Recognition of alkylmercury lyase by a designed nanobody

The target is an alkylmercury lyase from Actinomycetes, or possibly one domain of that protein. Its binding site runs along a helix bearing both charged and small nonpolar side chains, around a short loop and into a strand. Every gain, loss or lack of change described here is a computed estimate rather than a measurement, as is every structure.

Target sequence: MRITVLTVPDCPNAAVARDRVRAALAGRTAEVETVEVRDAAEAARWGMTGSPTVLLDGTDPFTRAGAEPSVSCRIYRHADGSADGAPSTDELRRVLGTG

Starting nanobody: QVQLVESGGGLVQAGGSLRLSCAASGRTLSNLYFGWYRQAPGKQRELVAAIYVAGSTAYGDFVKGRFTISRGNAKNTVYLQMNSLSVEDTAVYYCAAGDDSKFKVTVDGEKAYDYWGQGTQVTVSS

This is the structural model for those sequences.
């Protein structure tokens, strides 16, 4: 299983995304990589639809209908009604489940 | 480059509590994430709790809300508060640390941690 965290340079949510991926994977074996995406053309090639984007084996499990490649900040809305700049640990655990 | 020293282990009756401490020393402590692992005789070492750079935490399934990991204000000390202890919690508990500033992040169980303490014994009597 490979997880790819796509971020723009100096993304303020990069550490939060890494933290939550690590927390969701705690005690499991996985390869995690970070890719810095610098412009819209790279965003299209990598499938970044806002920073951060998390790919599970190359696929965005949090994709939204009509999402377009983007170097802008991405907002994640969570089950408890809150929102911030990364998928929640619980959301990540769900998509990383029996996978 | 980083040294980890555990303390706070000992003998405790079932149902009791212990607080383990891990003091980190060396260079560049602000980018460290920490884990507590335990190993009982004849068993493999297993994750108890982890705390990451931005504050996210994780716990082994067997913890079931009984333990809490936290960091001290200076971020060079990590604690494990262990409540409602049972005989199955008897083990050597190890503090471990990894460097979040590395270029590539690999999560591979114990291999995600570069630095390990010597361990502290926790013994729960019935």
């Amino acid at each position: 299983m490979r997880i790819t965290v796509l971020t723009v340079p100096d993304c303020p949510n990069a550490a939060v995304a890494r933290d939550r991926v690590r927390a969701a994977l705690a005690g499991r074996t996985a390869e995690v990589e970070t890719v810095e995406v610098r412009d819209a053309a790279e965003a299209a090639r990598w499938g970044m639809t806002g920073s951060p984007t998390v790919l599970l084996d190359g696929t965005d499990p949090f994709t939204r209908a009509g999402a377009e490649p983007s170097v802008s900040c991405r907002i994640y809305r969570h089950a408890d009604g809150s929102a911030d700049g990364a998928p929640s640990t619980d959301e990540l655990r769900r998509v990383l489940g029996t996978g | 480059q980083v040294q980890l020293v555990e303390s706070g282990g000992g003998l405790v009756q079932a149902g009791g509590s212990l607080r383990l401490s891990c003091a980190a020393s060396g260079r560049t402590l602000s980018n460290l994430y920490f884990g507590w692992y335990r190993q009982a005789p004849g068993k493999q070492r297993e994750l108890v709790a982890a705390i990451y750079v931005a504050g996210s935490t994780a716990y082994g399934d067997f913890v079931k809300g009984r333990f809490t990991i936290s960091r001290g204000n200076a971020k060079n000390t990590v604690y494990l508060q262990m409540n409602s202890l049972s005989v199955e919690d008897t083990a050597v508990y190890y503090c471990a640390a990894g460097d979040d500033s590395k270029f590539k992040v690999t999560v591979d169980g114990e291999k995600a941690y570069d630095y390990w303490g010597q361990g502290t014994q926790v013994t729960v009597s019935s």

Residues are numbered sequentially along each chain, not by an antibody scheme. At the outset, the nanobody's second binding loop, CDR2, offers backbone hydrogen bonds from Val53 through Ser56 to target Asp19, while its Tyr52 lies against the helix. Tyr33 of CDR1 meets target Arg22, and Asp100 of CDR3 forms salt bridges with target Arg18 and Arg22. Each step introduces mutations into the working design, the best so far, and is judged against it.

The model suggests that G55H+D100A leaves affinity for the target far lower than before. No reliable pose emerges, so only the old contacts can guide an explanation. Alanine cannot replace the salt bridges from binder Asp100 to target Arg18 and Arg22, and histidine may distort the turn where binder Gly55 bonds to target Asp19. Either could be responsible, and the starting design stays.

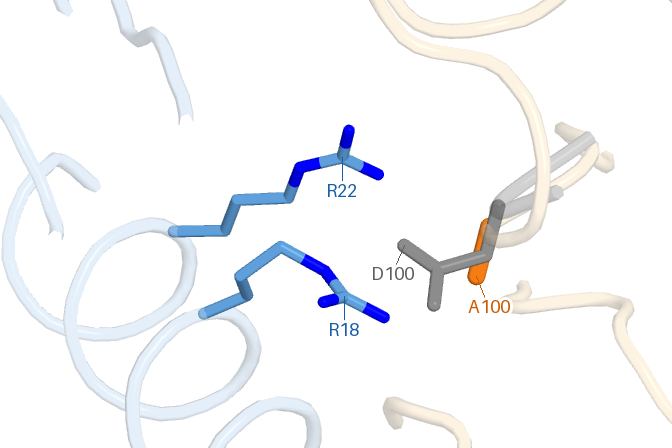
D100A beside target Arg18 and Arg22, with the old side chain in gray, the new one in orange and target residues in blue. In every panel, a dashed line is a polar contact in that particular model; the text goes by what most predictions agree on, which may be fewer bonds.

Relative to the working design, V53N+A54M is predicted to bind about the same. Both binder positions keep their backbone hydrogen bonds to target Asp19. The longer Met54 also reaches target Ala15, but binder Ser56 loses its backbone bond to Asp19. Gain and loss may cancel, and the pair is not adopted.

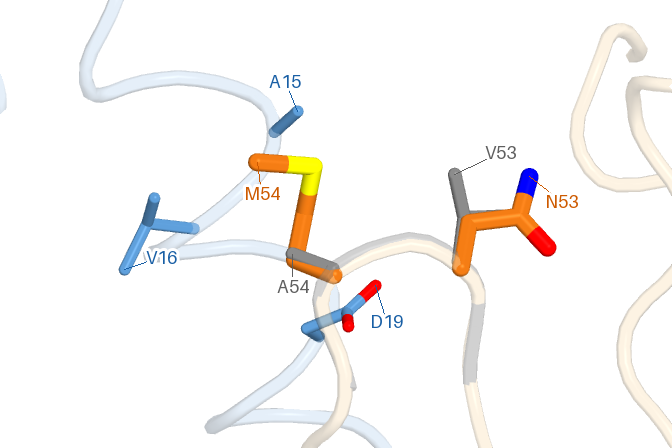
V53N+A54M with target Ala15, Val16 and Asp19.

The complex between the target and the G55L+T57G variant is predicted to be much weaker than that of the working design. The variant has no dependable placement and is dropped. Binder Thr57 only grazes target Ala23 and Arg93, whereas Gly55 bonds to target Asp19. Leucine may resist a backbone shape that glycine adopts easily, although a new glycine at 57 could also loosen the loop.

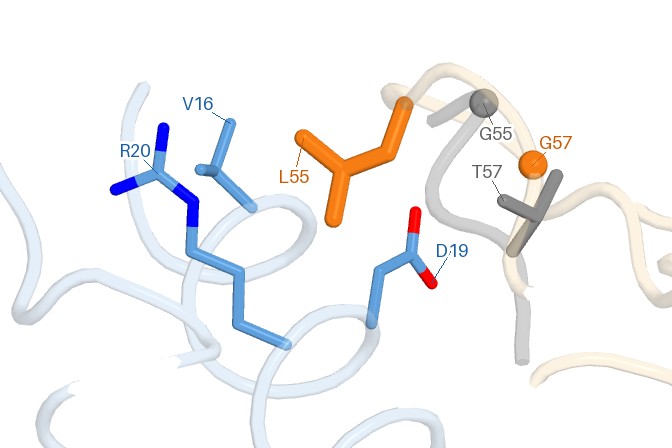
G55L+T57G near target Val16, Asp19 and Arg20.

Variant V105F+D108N is predicted to be affinity-enhancing. Binder Phe105 rests against target Arg22 and Val32, as valine does, and adds a main-chain hydrogen bond with Val32. Binder Phe103 gains a similar bond with target Thr34, suggesting that CDR3 now pairs with the strand. Where binder Asp108 hardly reaches the target loop, Asn108 contacts its Arg28 and Thr29 and hydrogen-bonds to the latter. Either mutation may contribute, and both enter the working design.

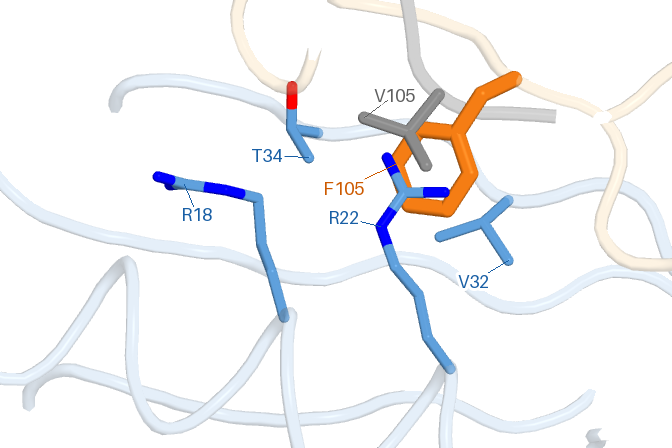
V105F among target Arg18, Arg22, Val32 and Thr34.

With V53W+A54W, the result is expected to be a far looser binder than the working design. Before mutation, both binder positions bond through their backbones to target Asp19, and Ala54 also fits against target Ala15 and Val16. Adjacent indole rings are plausibly too bulky for so close an approach. The model cannot place the variant with confidence, and it is set aside.

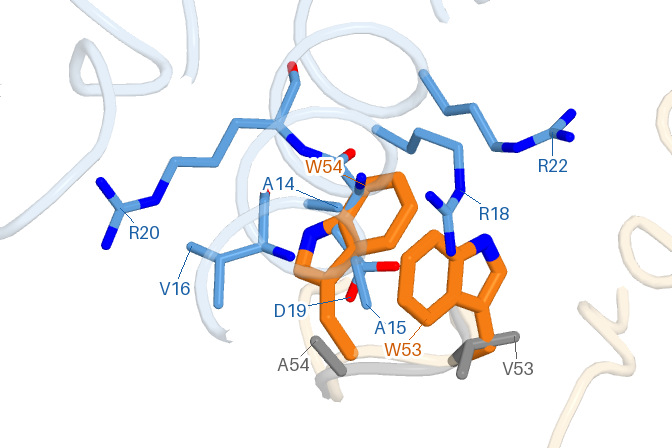
V53W+A54W laid onto the earlier design's pose, near target Ala15, Val16, Arg18 and Asp19.

The Y52M+F103Q variant is predicted to bind much less avidly than the working design. Binder Met52 still touches target Asp19, Arg22 and Ala23, and Gln103 preserves the bonds to target Thr34. Elsewhere, binder Ala54 loses target Val16, while CDR3 gains contacts with target Arg18 and Arg28. These shifts do not explain so large a drop, though a flexible methionine may cover the helix less well than a flat ring. Neither mutation is kept.

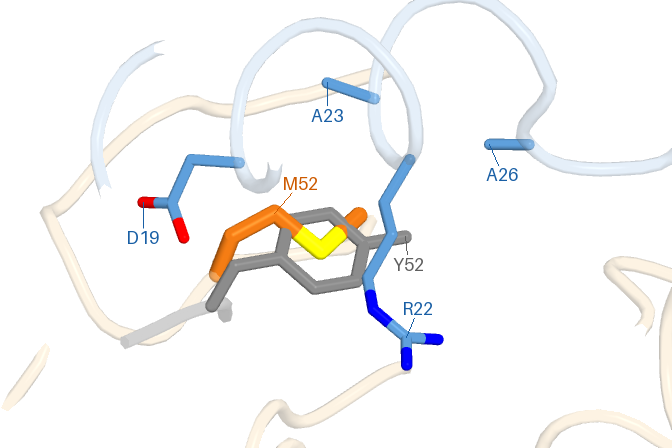
Y52M against target Asp19, Arg22, Ala23 and Ala26.

The model suggests that S101R+F105V lowers affinity. Binder position 101 has no lasting target contact as serine or arginine. Val105 keeps the main-chain bond with target Val32 but lacks the ring's packing against that residue and target Arg22. The hydrogen bonds from binder Phe103 to target Thr34 and from binder Asn108 to target Thr29 also disappear. The ring may therefore steady its neighbors, and the working design retains it.

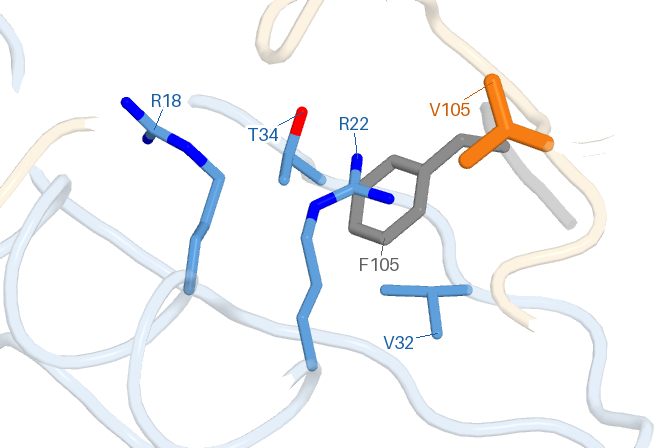
F105V with target Arg18, Arg22, Val32 and Thr34.

Relative to the working design, D100L+F103L is computed to bind far worse. No trustworthy pose is found, and the pair is discarded. Binder Asp100 sits near the like charge of target Asp19, but any relief from removing it comes at the price of the salt bridges to target Arg18 and Arg22. Since binder Phe103 holds target Thr34 through its backbone, the lost carboxylate seems the likelier cause.

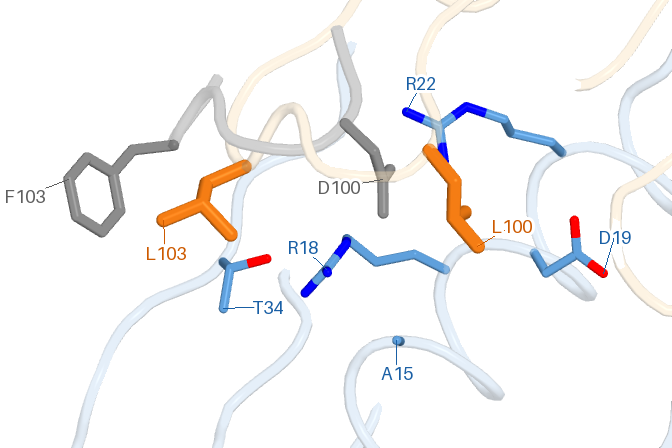
D100L+F103L near target Arg18, Asp19, Arg22 and Thr34.

The modelled complex with the Y33R+G55A variant is much less tight than that of the working design. Its geometry is uncertain, and it is not pursued. Binder Tyr33 both leans on and hydrogen-bonds to target Arg22, so arginine here would bring positive charges together. Even a methyl group at binder position 55 might also strain the turn around target Asp19.

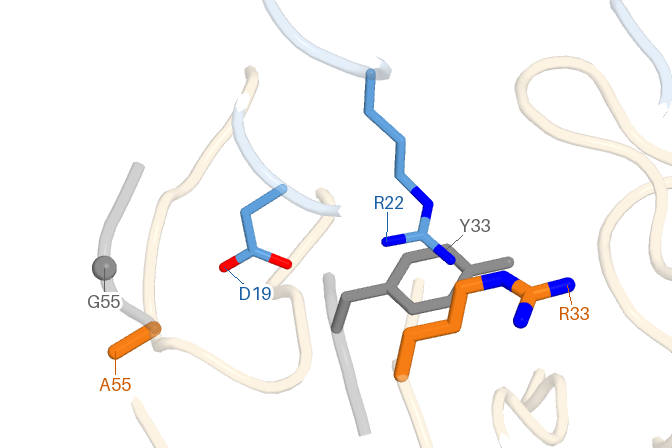
Y33R+G55A beside target Asp19 and Arg22.

Variant Y52H+A58F is predicted to be strongly affinity-lowering. In the working design, which is unchanged, binder Tyr52 and Ala58 both touch target Ala23. Histidine offers the helix a smaller, more polar ring, and phenylalanine may crowd a space that suits a methyl group. Without a credible pose for the variant, both explanations remain inferences.

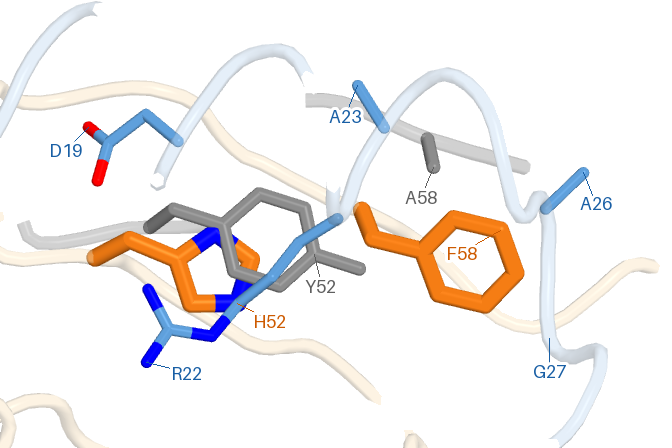
Y52H+A58F with target Asp19, Arg22, Ala23, Ala26 and Gly27.

The next step evaluates Y52N+F103G, and the model returns a much looser binder. It finds no convincing pose, and the mutations are left behind. Asparagine is probably too small to span target Asp19, Arg22 and Ala23 as binder Tyr52 does. Glycine at binder position 103 still has the backbone groups that meet target Thr34, but its flexibility may make that pairing costlier.

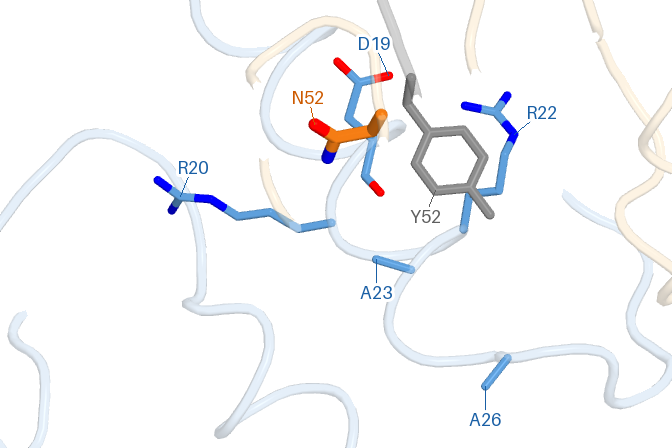
Y52N near target Asp19, Arg20, Arg22, Ala23 and Ala26.

The F103L+N108D variant is expected to bind about as well as the working design. Binder Leu103 keeps the main-chain pairing with target Thr34, though a further hydrogen bond to that residue goes. Binder Asp108 still bonds to target Thr29 but no longer rests on Arg28. Neither the ring at 103 nor the amide at 108 appears essential, which points toward Phe105 as the source of the earlier gain. The working design stands.

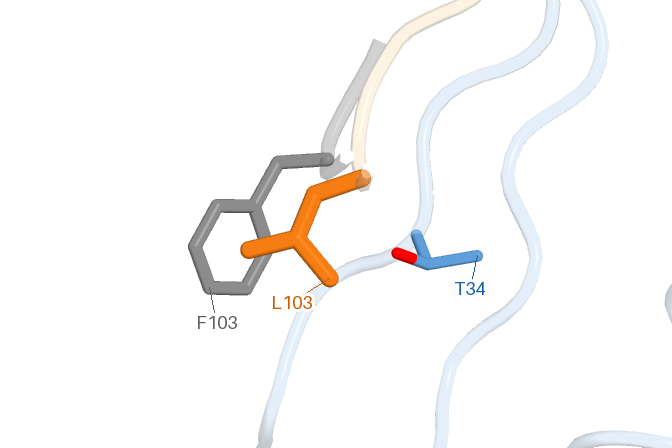
F103L beside target Thr34.

The model suggests that Y33P+A54F leaves affinity far lower than before. Proline cannot reproduce the ring and hydroxyl that binder Tyr33 presents to target Arg22, and it constrains the backbone. Phenylalanine at binder position 54 may fit poorly against target Ala15, Val16 and Asp19, where the more pliable methionine seems tolerated. The pose is unresolved, and the pair is rejected.

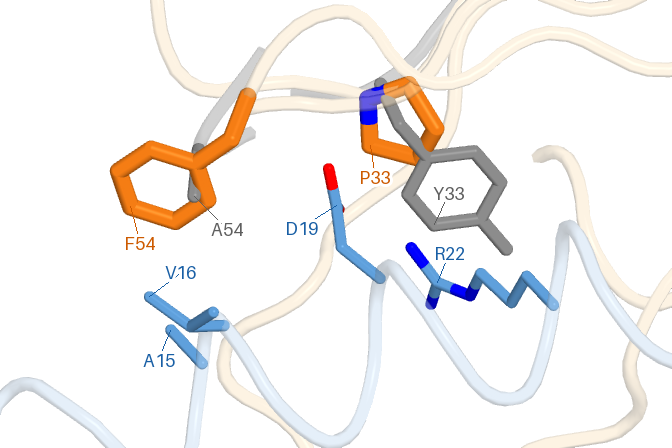
Y33P+A54F with target Ala15, Val16, Asp19 and Arg22.

Relative to the working design, F103Q+F105W is predicted to bind better. Binder Trp105 covers target Arg18 and Val21 as well as Arg22 and Val32, and hydrogen-bonds to target Thr34. Binder Gln103 maintains the main-chain pairing with Thr34, while Asn108 trades target Thr29 for Ala26. The broader ring plausibly helps, and both mutations are carried forward. Glutamine's acceptability here also suggests that Y52M drives the loss in Y52M+F103Q.

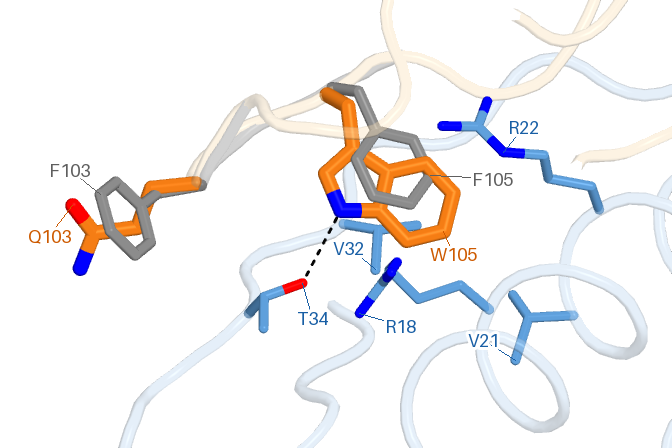
F103Q+F105W among target Arg18, Val21, Arg22, Val32 and Thr34.

The complex with the S56V+V107T variant is computed to be tighter than that of the working design. Binder Val56 meets target Asp19 just as serine does. Binder Thr107, similar to valine in shape, keeps its contact with target Leu25 and its main-chain bond with Ala30, while its hydroxyl bonds to the backbone of target Arg28 and Ala30. Binder Thr106 also gains a bond to the Ala30 backbone. These additions seem to outweigh the lost contacts of binder positions 105, 107 and 108 with target Thr34, Arg22 and Ala26, respectively. Both mutations are kept.

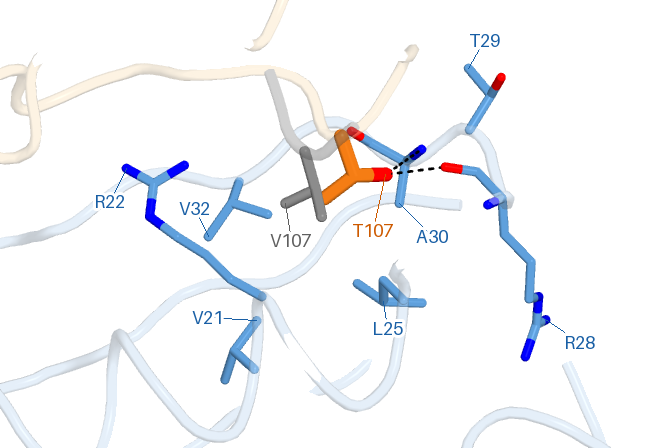
V107T near target Arg22, Leu25, Arg28, Thr29 and Ala30.

Variant S101R+W105F is modelled as affinity-enhancing. Binder Phe105 gives up target Arg18 but holds Arg22 and Val32, and Arg101, like serine, finds no steady partner. Binder Thr107 gains a bond to the backbone of target Leu25 and packing against Ala30, binder Asn108 regains target Ala26, and binder Thr106 loses its Ala30 bond. The smaller ring may let CDR3 settle better now that position 107 is threonine, though an indirect effect of Arg101 is possible. Both mutations join the working design.

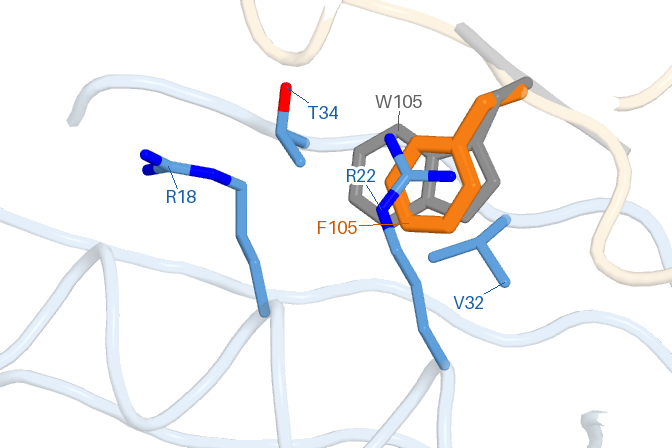
W105F with target Arg18, Arg22, Val32 and Thr34.

When Y52H+F105S is evaluated, the prediction is a far looser binder. Binder Tyr52 and Phe105 both lie against target Arg22, and Phe105 also covers target Val32. Smaller, more polar replacements probably weaken the hold on helix and strand together. The variant cannot be placed reliably and is not kept.

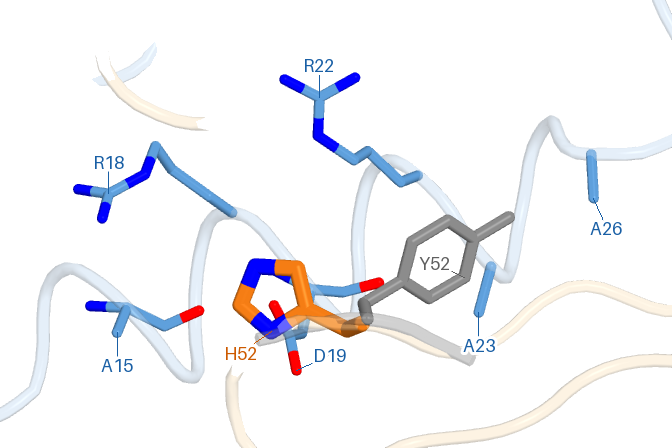
Y52H laid onto the earlier design's pose, near target Asp19, Arg22, Ala23 and Ala26.

The Y33W+Y52L variant is expected to bind much less avidly than the working design. Both of these binder tyrosines contact target Arg22. Tryptophan is aromatic but larger, and lacks the hydroxyl of Tyr33, while leucine lacks the flat face of Tyr52. Hydrophobic character alone seems insufficient, although no firm pose is available to show why. The tyrosines stay.

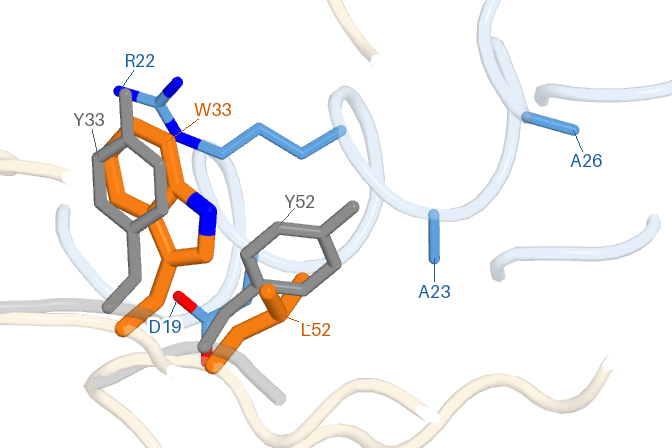
Y33W+Y52L beside target Asp19, Arg22, Ala23 and Ala26.

The model suggests that Y52F+T107D leaves affinity far lower than before. Binder Phe52 touches the same target residues as tyrosine. Binder Asp107 keeps its packing against target Leu25 and its main-chain bond with Ala30, but loses threonine's side-chain bonds to the target backbone, and binder Asn108 parts from target Ala26, Gly27 and Arg28. A carboxylate cannot donate hydrogen bonds to backbone carbonyls, which may explain the loss, though a role for the Tyr52 hydroxyl is not excluded. Neither mutation is adopted.

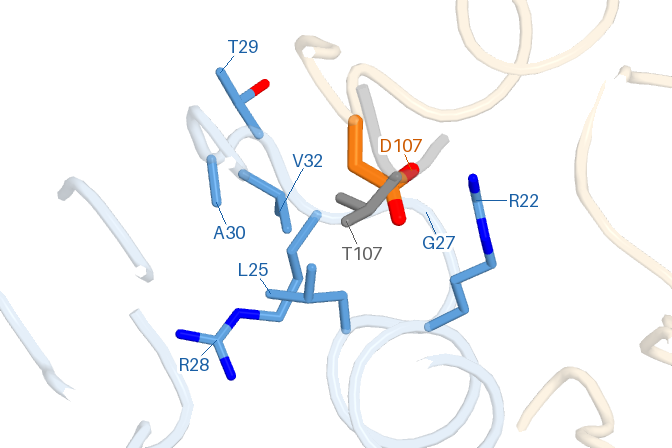
T107D near target Leu25, Gly27, Arg28, Thr29 and Ala30.

The best design overall carries S56V+S101R+F103Q+V105F+V107T+D108N. It is predicted to bind far better than the starting nanobody, and its interface is modelled with confidence.

Final sequence: QVQLVESGGGLVQAGGSLRLSCAASGRTLSNLYFGWYRQAPGKQRELVAAIYVAGVTAYGDFVKGRFTISRGNAKNTVYLQMNSLSVEDTAVYYCAAGDDRKQKFTTNGEKAYDYWGQGTQVTVSS

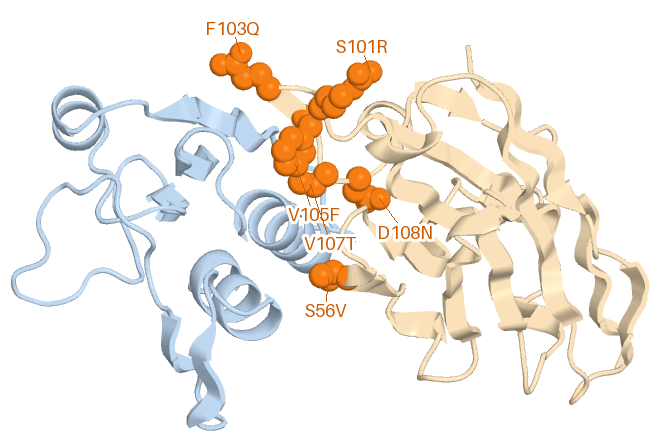
The whole final complex, with the target in pale blue, the binder in pale orange and side chains that differ from the start as orange spheres.

Along the target helix, the predictions favor preserving the original arrangement. Target Arg22 is met by binder Tyr33 and Tyr52, and shares the carboxylate of binder Asp100 with target Arg18. Target Asp19 is held by the backbone of binder residues 53 to 56, where the side chains allow some variation but Gly55 is best left alone. Every variant that alters binder position 33, 52, 55 or 100 is predicted to fare far worse, although each carries a second mutation that may share the blame.

Along the target loop and strand, the predictions favor a CDR3 that pairs its backbone with target Ala30, Val32 and Thr34. Binder position 105 does best with an aromatic ring over target Arg22 and Val32, and the choice between phenylalanine and tryptophan may depend on its neighbors. Binder position 107 appears to suit threonine, which can touch target Leu25 while hydrogen-bonding to the loop backbone. Binder positions 103 and 108 are more permissive. The changes to avoid, by these predictions, are bulky rings at binder positions 53, 54 and 58, a positive charge at 33, loss of the negative charge at 100, a small side chain at 105 and a carboxylate at 107.